The binder covered a largely nonpolar surface on an alpha/beta family hydrolase from Halomonas, made up of a glycine-rich strand and the helices on either side of it.

Target sequence: MVEELSRWCDILTHPHGGTPWLGGKSMGGRVASLLAAREKAAGLVLCGYPFHPPRRPDRLRLAHWPDIDCPTLVVQGSRDPFGTREEVEAYSLGERACVHWLEDGDHDWKPRRRSGRTQAKLIEEGAAAIAAFMKAHRVPQ

Starting sequence of the 64-residue minibinder: EEEEEAEDSIFFRFFFNDEGDLEVVIRLMRRILDLFGEDGVKVKPFILRFDEEDEEELEEELEE

The binder's first strand paired with the target's backbone at Trp21, Gly23 and Lys25. Its first helix lay along the target helix bearing Ala127 and Met134, while its second helix reached the target's Arg30 and Val31. All structures were computed, and every verdict on binding was a prediction drawn from a modelled interface, not a measurement.

Each trial altered the incumbent, the best design so far, and was judged against it. Throughout, substituted residues belong to the binder and their contact partners to the target.

Trial 1 combined F36A and V41I. Phe36, in the first helix, had rested against Ala131, Met134 and Lys135, while the loop residue Val41 grazed Arg138. The pair was predicted to be helpful, and this design became the incumbent. Ala36 kept only a light touch on Ala131, but Ile41 settled against Lys135 and Arg138, and the binder's Ile32 reached Met134. Removing the ring may have let its neighbours fit more closely, though neither substitution was tested alone.

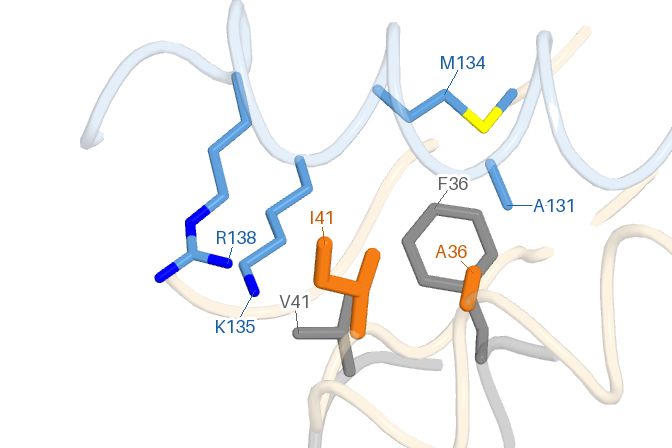
F36A and V41I beside target residues Ala131, Met134, Lys135 and Arg138, with old side chains gray, new ones orange and the target's residues blue. Dashes in these pictures mark polar contacts in a single prediction; a bond that most other predictions lack is treated as absent in the text.

Trial 2 introduced E7R, R13P and F16Y. In the first strand, Arg13 had formed backbone hydrogen bonds with Trp21 and Gly23 and leaned on Leu22; Glu7 and Phe16 made only glancing contacts. The set was predicted to be harmless, with no advantage, so the incumbent stayed. Proline, which has no amide hydrogen, lost the bond to Trp21 but lay against Pro20 and Leu22, perhaps compensating. Arg7 and Tyr16 added no firm contact.

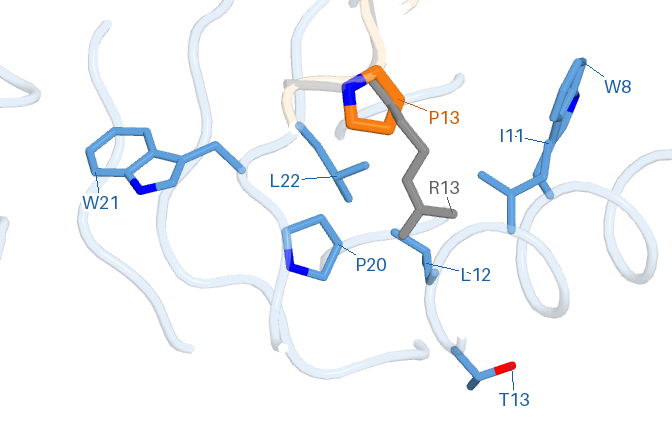
R13P with target residues Pro20, Trp21 and Leu22.

In trial 3 the substitutions were F15W, F46L and L62H. The strand residue Phe15 had sat among Gly28, Val31, Ala32 and Leu35, whereas Phe46 and Leu62 had no stable partners. The prediction was neutral, leaving the incumbent in place. Trp15 preserved the old contacts and added Trp8 and Leu22, and His62 met Leu34 and His64. The pocket apparently had room for a larger ring without needing one.

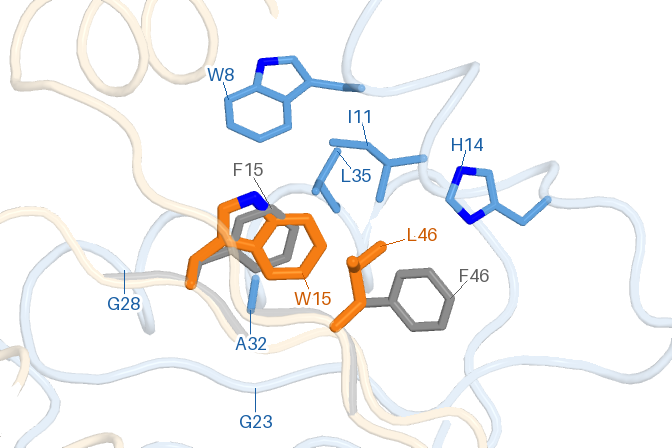
F15W and F46L with target residues Trp8, Gly28, Ala32 and Leu35.

Trial 4 made A36M and L58V, one in each helix. Ala36 had brushed Ala131, and Leu58 had rested on Val31. These were predicted to be harmless and were not kept. Met36 regained the partners of the original phenylalanine, and Val58 turned to Leu5. However, the binder's Ile32 lost Met134 and its Ile41 lost Lys135, suggesting that refilling position 36 merely traded one set of contacts for another.

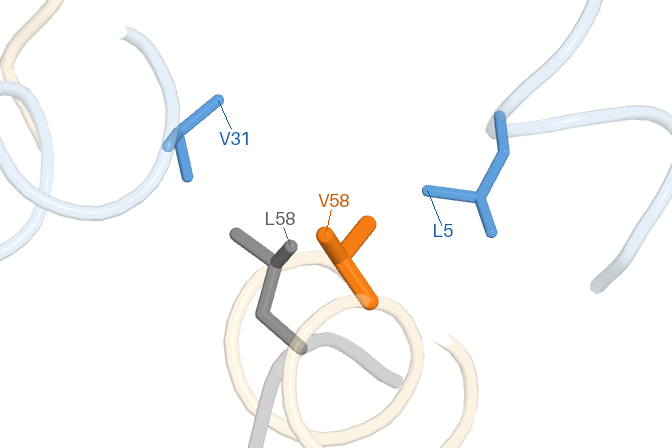
L58V with target residues Leu5 and Val31, the old binder laid onto the new pose.

Trial 5 brought together F12I, D18T and E61L. From the first strand, Phe12 had contacted Trp21, Leu22, Gly23, Val45 and Met134; Asp18 had no lasting contact, and Glu61 skimmed Val2. Predicted binding hardly changed, and the incumbent remained. Ile12 held only Trp21 and Leu22, while Leu61 found Met1 and Leu5. A smaller hydrophobic side chain seemed adequate at position 12.

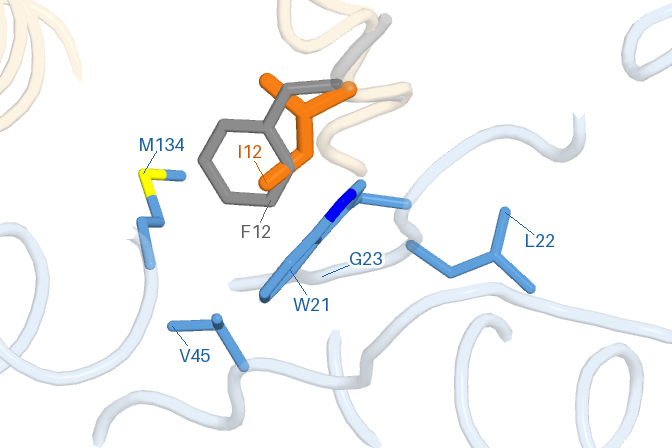
F12I among target residues Trp21, Leu22, Val45 and Met134.

Trial 6 paired F12Q, in that same nonpolar pocket, with N17E, at a loop residue that had grazed Met27. The result was predicted to be harmful and was discarded. Gln12 touched only Trp21 and Met134, while Glu17 still grazed Met27. Burying a polar amide was a plausible cost, although the added charge in the loop could not be ruled out.

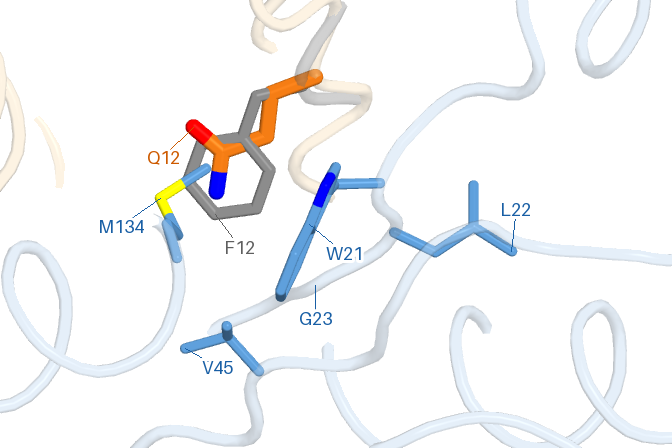
F12Q among target residues Trp21, Leu22, Val45 and Met134.

Trial 7 tested F12H alongside I32V. Ile32, in the first helix, had touched Ala127 and Ile130 and shared Met134 with the binder's Phe12. This pair was also predicted to be harmful and was dropped. His12 retained most of phenylalanine's partners, and the shorter Val32 lost Met134. Since isoleucine had been tolerated at position 12 with less contact, polarity may have mattered more there than ring shape.

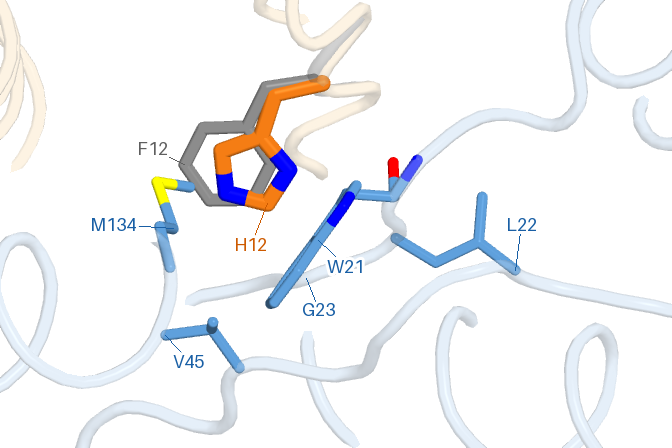
F12H among target residues Trp21, Leu22, Val45 and Met134.

Trial 8 comprised I41F, E57S and L62E. Ile41 had lain against Lys135 and Arg138; in the second helix, Glu57 had hydrogen bonded to the backbone of Met1, and Leu62 was unengaged. The combination was predicted to be harmless but did not displace the incumbent. Phe41 added Met134, and Glu62 formed salt bridges with Arg30 and Arg61, while Ser57 let go of the target. Exposed salt bridges often yield little because water competes for the charges, which may have applied here.

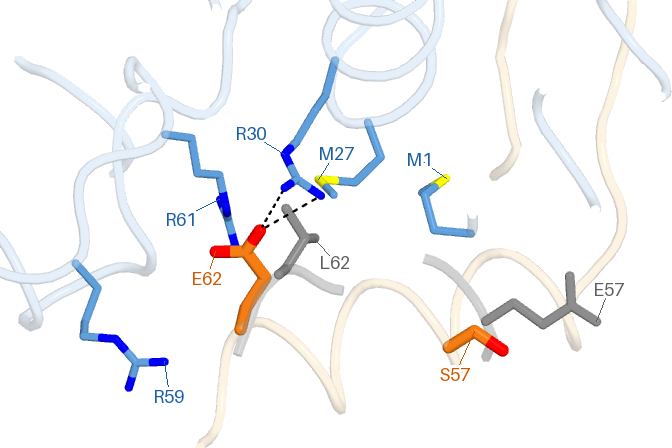
L62E and E57S with target residues Met1, Arg30 and Arg61.

Trial 9 applied I10E and D39P. The strand residue Ile10 had nestled against Trp21 and Met134, and Asp39, at the end of the first helix, had made a salt bridge with Lys135. The pair was predicted to be very harmful and was rejected. Glu10 gained a hydrogen bond to Trp21 and a salt bridge with Arg138 but lost Met134, while Pro39 gave up Lys135. The new polar contacts probably could not repay the lost nonpolar packing and charge pair, and proline may also have strained the helix.

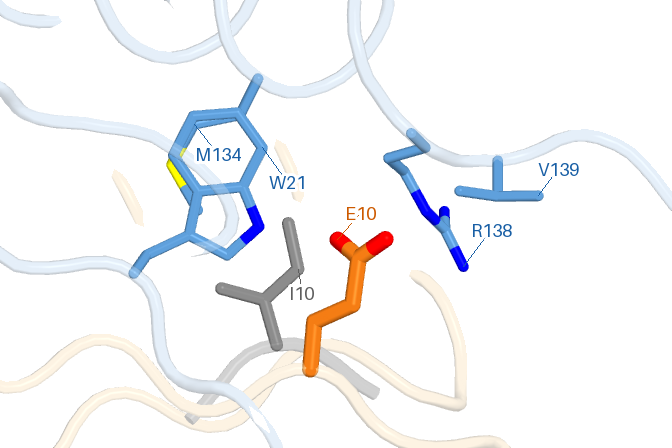
I10E with target residues Trp21, Met134 and Arg138.

Trial 10 joined F11Y, R13P and L62F. Phe11 had touched His14 and, like Arg13, bonded to the backbone of Trp21; Leu62 lacked a partner. The expected effect was neutral, so nothing was carried forward. Tyr11 kept its backbone bond and lay against His16 and Pro20, Pro13 again bonded only to Gly23, and Phe62 scarcely reached the target. The remaining strand pairing seemed able to absorb one missing bond.

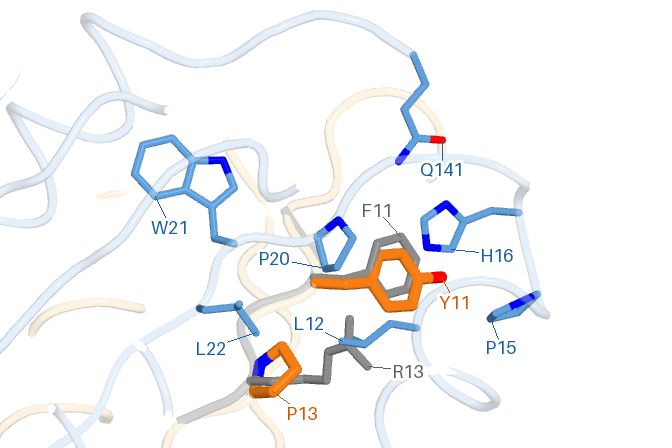
R13P and F11Y with target residues Leu12, His16, Pro20, Trp21 and Leu22.

Trial 11 placed V25P, E57G and L62D in the helices. Val25 had lightly touched Lys25, Glu57 had held Met1, and Leu62 had no settled contact. Together they were predicted to be harmful, and the incumbent stood. None of the new residues engaged the target firmly, and the binder's Asp21 lost its salt bridge with Lys25. Proline and glycine both tend to destabilize helices, a likely reason for the decline.

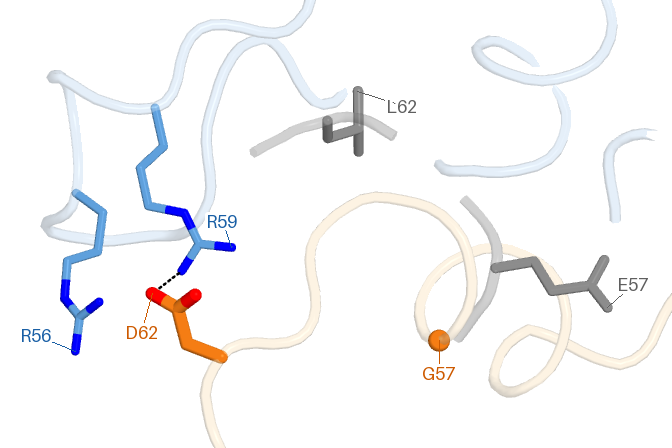
L62D and E57G with target residues Arg56 and Arg59, the old binder laid onto the new pose.

Trial 12 consisted of F14T, L28R and, at the unengaged Leu62, L62E. Phe14 had covered Gly23, Gly24, Lys25 and Cys47, and Leu28 had projected from the first helix toward Trp109, Ile123, Ala127 and Ile130. The set was predicted to be severely harmful and was abandoned. The binder could not be placed reliably, so no new contacts could be read. Because L62E had been tolerated earlier, suspicion fell on shrinking Phe14 to a polar residue, forcing a charge into Leu28's hydrophobic pocket, or both.

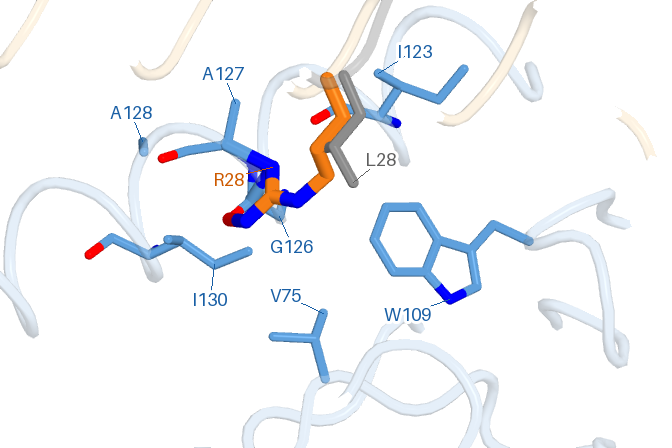
L28R with target residues Trp109, Ile123, Ala127 and Ile130.

In trial 13, F14L replaced the ring over the target's strand glycines, and L58K replaced the leucine resting on Val31. Both together were predicted to be harmless, and the incumbent was retained. The binder shifted its pose, with Leu14 still covering Gly23 and Gly24 and Lys58 finding no stable partner. Position 14 apparently did not require an aromatic ring when another sizeable hydrophobic group was present.

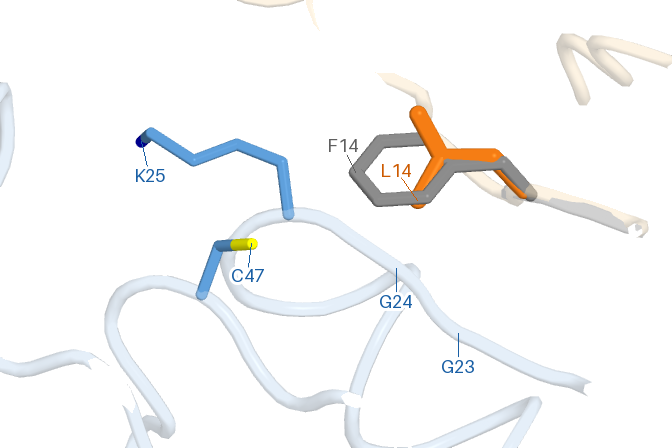
F14L with target residues Gly23, Gly24, Lys25 and Cys47.

Trial 14 revisited F12I in the pocket by Val45 and Met134, now with the loop substitutions A6R and N17H. Ala6 had been unengaged, and Asn17 had brushed Met27. Modelled binding stayed level, and none was adopted. Ile12 again held Trp21 and Leu22, while Arg6 and His17 made little or no contact. The binder's Val43 reached Met134, possibly making up for the missing ring.

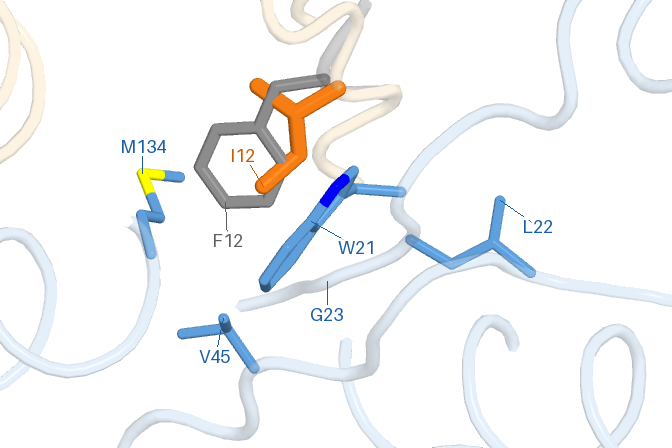
F12I with target residues Trp21, Leu22, Gly23, Val45 and Met134.

Trial 15 put L35W and D39Y into the first helix. The binder's Leu35 had lain over Ala127 and Ala128, and Asp39 had paired with Lys135. The substitutions were predicted to be harmless, without displacing the incumbent. Trp35 added a hydrogen bond to Glu124, and Tyr39 spread across Ala131, Ala132 and Lys135. Broader packing on this alanine-rich face may have balanced the lost salt bridge.

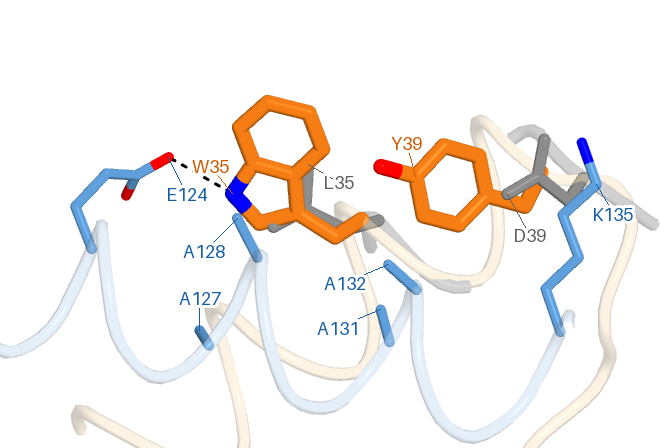
L35W and D39Y with target residues Glu124, Ala127, Ala128, Ala131, Ala132 and Lys135.

Trial 16 combined E1M, F11Y and F50V. Glu1 had no regular partner, Phe11 had contacted His14 and Trp21, and the loop residue Phe50 had pressed on Met27, Gly28 and Val31. The set was predicted to be helpful and gave a new incumbent. The binder's Met1 stayed free, Tyr11 kept the same contacts, and Val50 retained only Val31. Elsewhere, the binder's Phe15 gained Ile11 and its Asn17 settled on Met27. A smaller residue at position 50 may have let this region seat better, but no variant isolated that substitution.

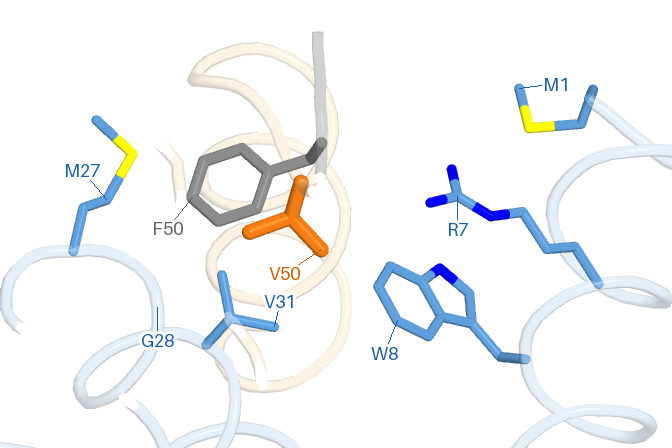
F50V with target residues Trp8, Met27, Gly28 and Val31.

Trial 17 made V24I and L62F. In the new incumbent, Val24 of the first helix had skimmed Gln119 and Ile123, and Leu62 now lay against Leu34, Ala37 and Arg38. The pair was predicted to be harmless and was not retained. Ile24 remained marginal, and Phe62 added His64 to leucine's partners. Extra bulk at these peripheral sites seemed to offer little.

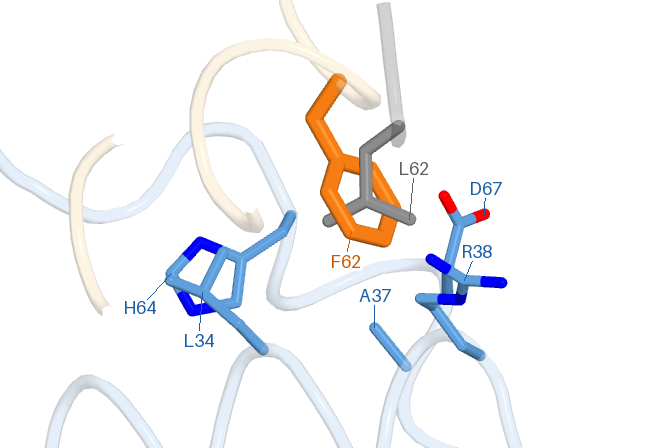
L62F with target residues Leu34, Ala37, Arg38 and His64.

Trial 18 altered the start of the second helix with E52D and E53A. Glu52 had touched Met27, and Glu53 had sat near the similarly charged Glu4. The prediction was again neutral, and the incumbent held. Neither new residue kept a stable contact, so relief of repulsion may have offset lost packing, or both may have mattered little.

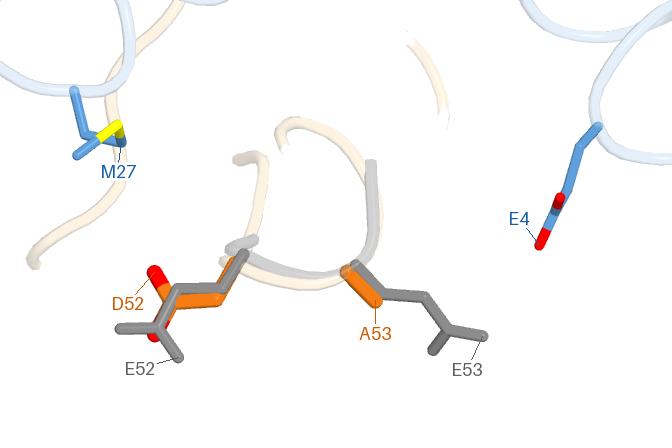
E52D and E53A with target residues Glu4 and Met27.

The best design overall came from trial 16 and carried E1M, F11Y, F36A, V41I and F50V. It was predicted to bind far better than the starting design, with a confidently modelled interface.

Final sequence: MEEEEAEDSIYFRFFFNDEGDLEVVIRLMRRILDLAGEDGIKVKPFILRVDEEDEEELEEELEE

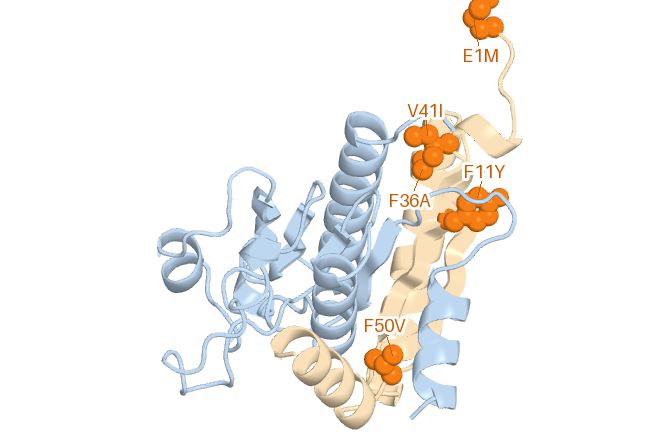
The whole final complex, with the target pale blue, the binder pale orange and side chains that differ from the start as orange spheres.

Taken together, the predictions favored a binder strand paired with the target's backbone from Trp21 to Lys25 and carrying hydrophobic side chains at binder positions 10, 12, 14 and 15. Their exact size was negotiable, since isoleucine at 12, leucine at 14 and tryptophan at 15 were all tolerated. In the first helix, the favored designs kept the binder's Leu28 and Ile32 against the nonpolar patch around the target's Ala127 and Ile130, and its Asp21 paired with the target's Lys25. Both predicted gains included trimming a flanking phenylalanine, at binder position 36 or 50, always alongside other substitutions, while added contacts at position 62 brought no evident benefit. The predictions disfavored combinations that put polar or charged residues at binder positions 10, 12, 14 or 28, or proline or glycine in the helices.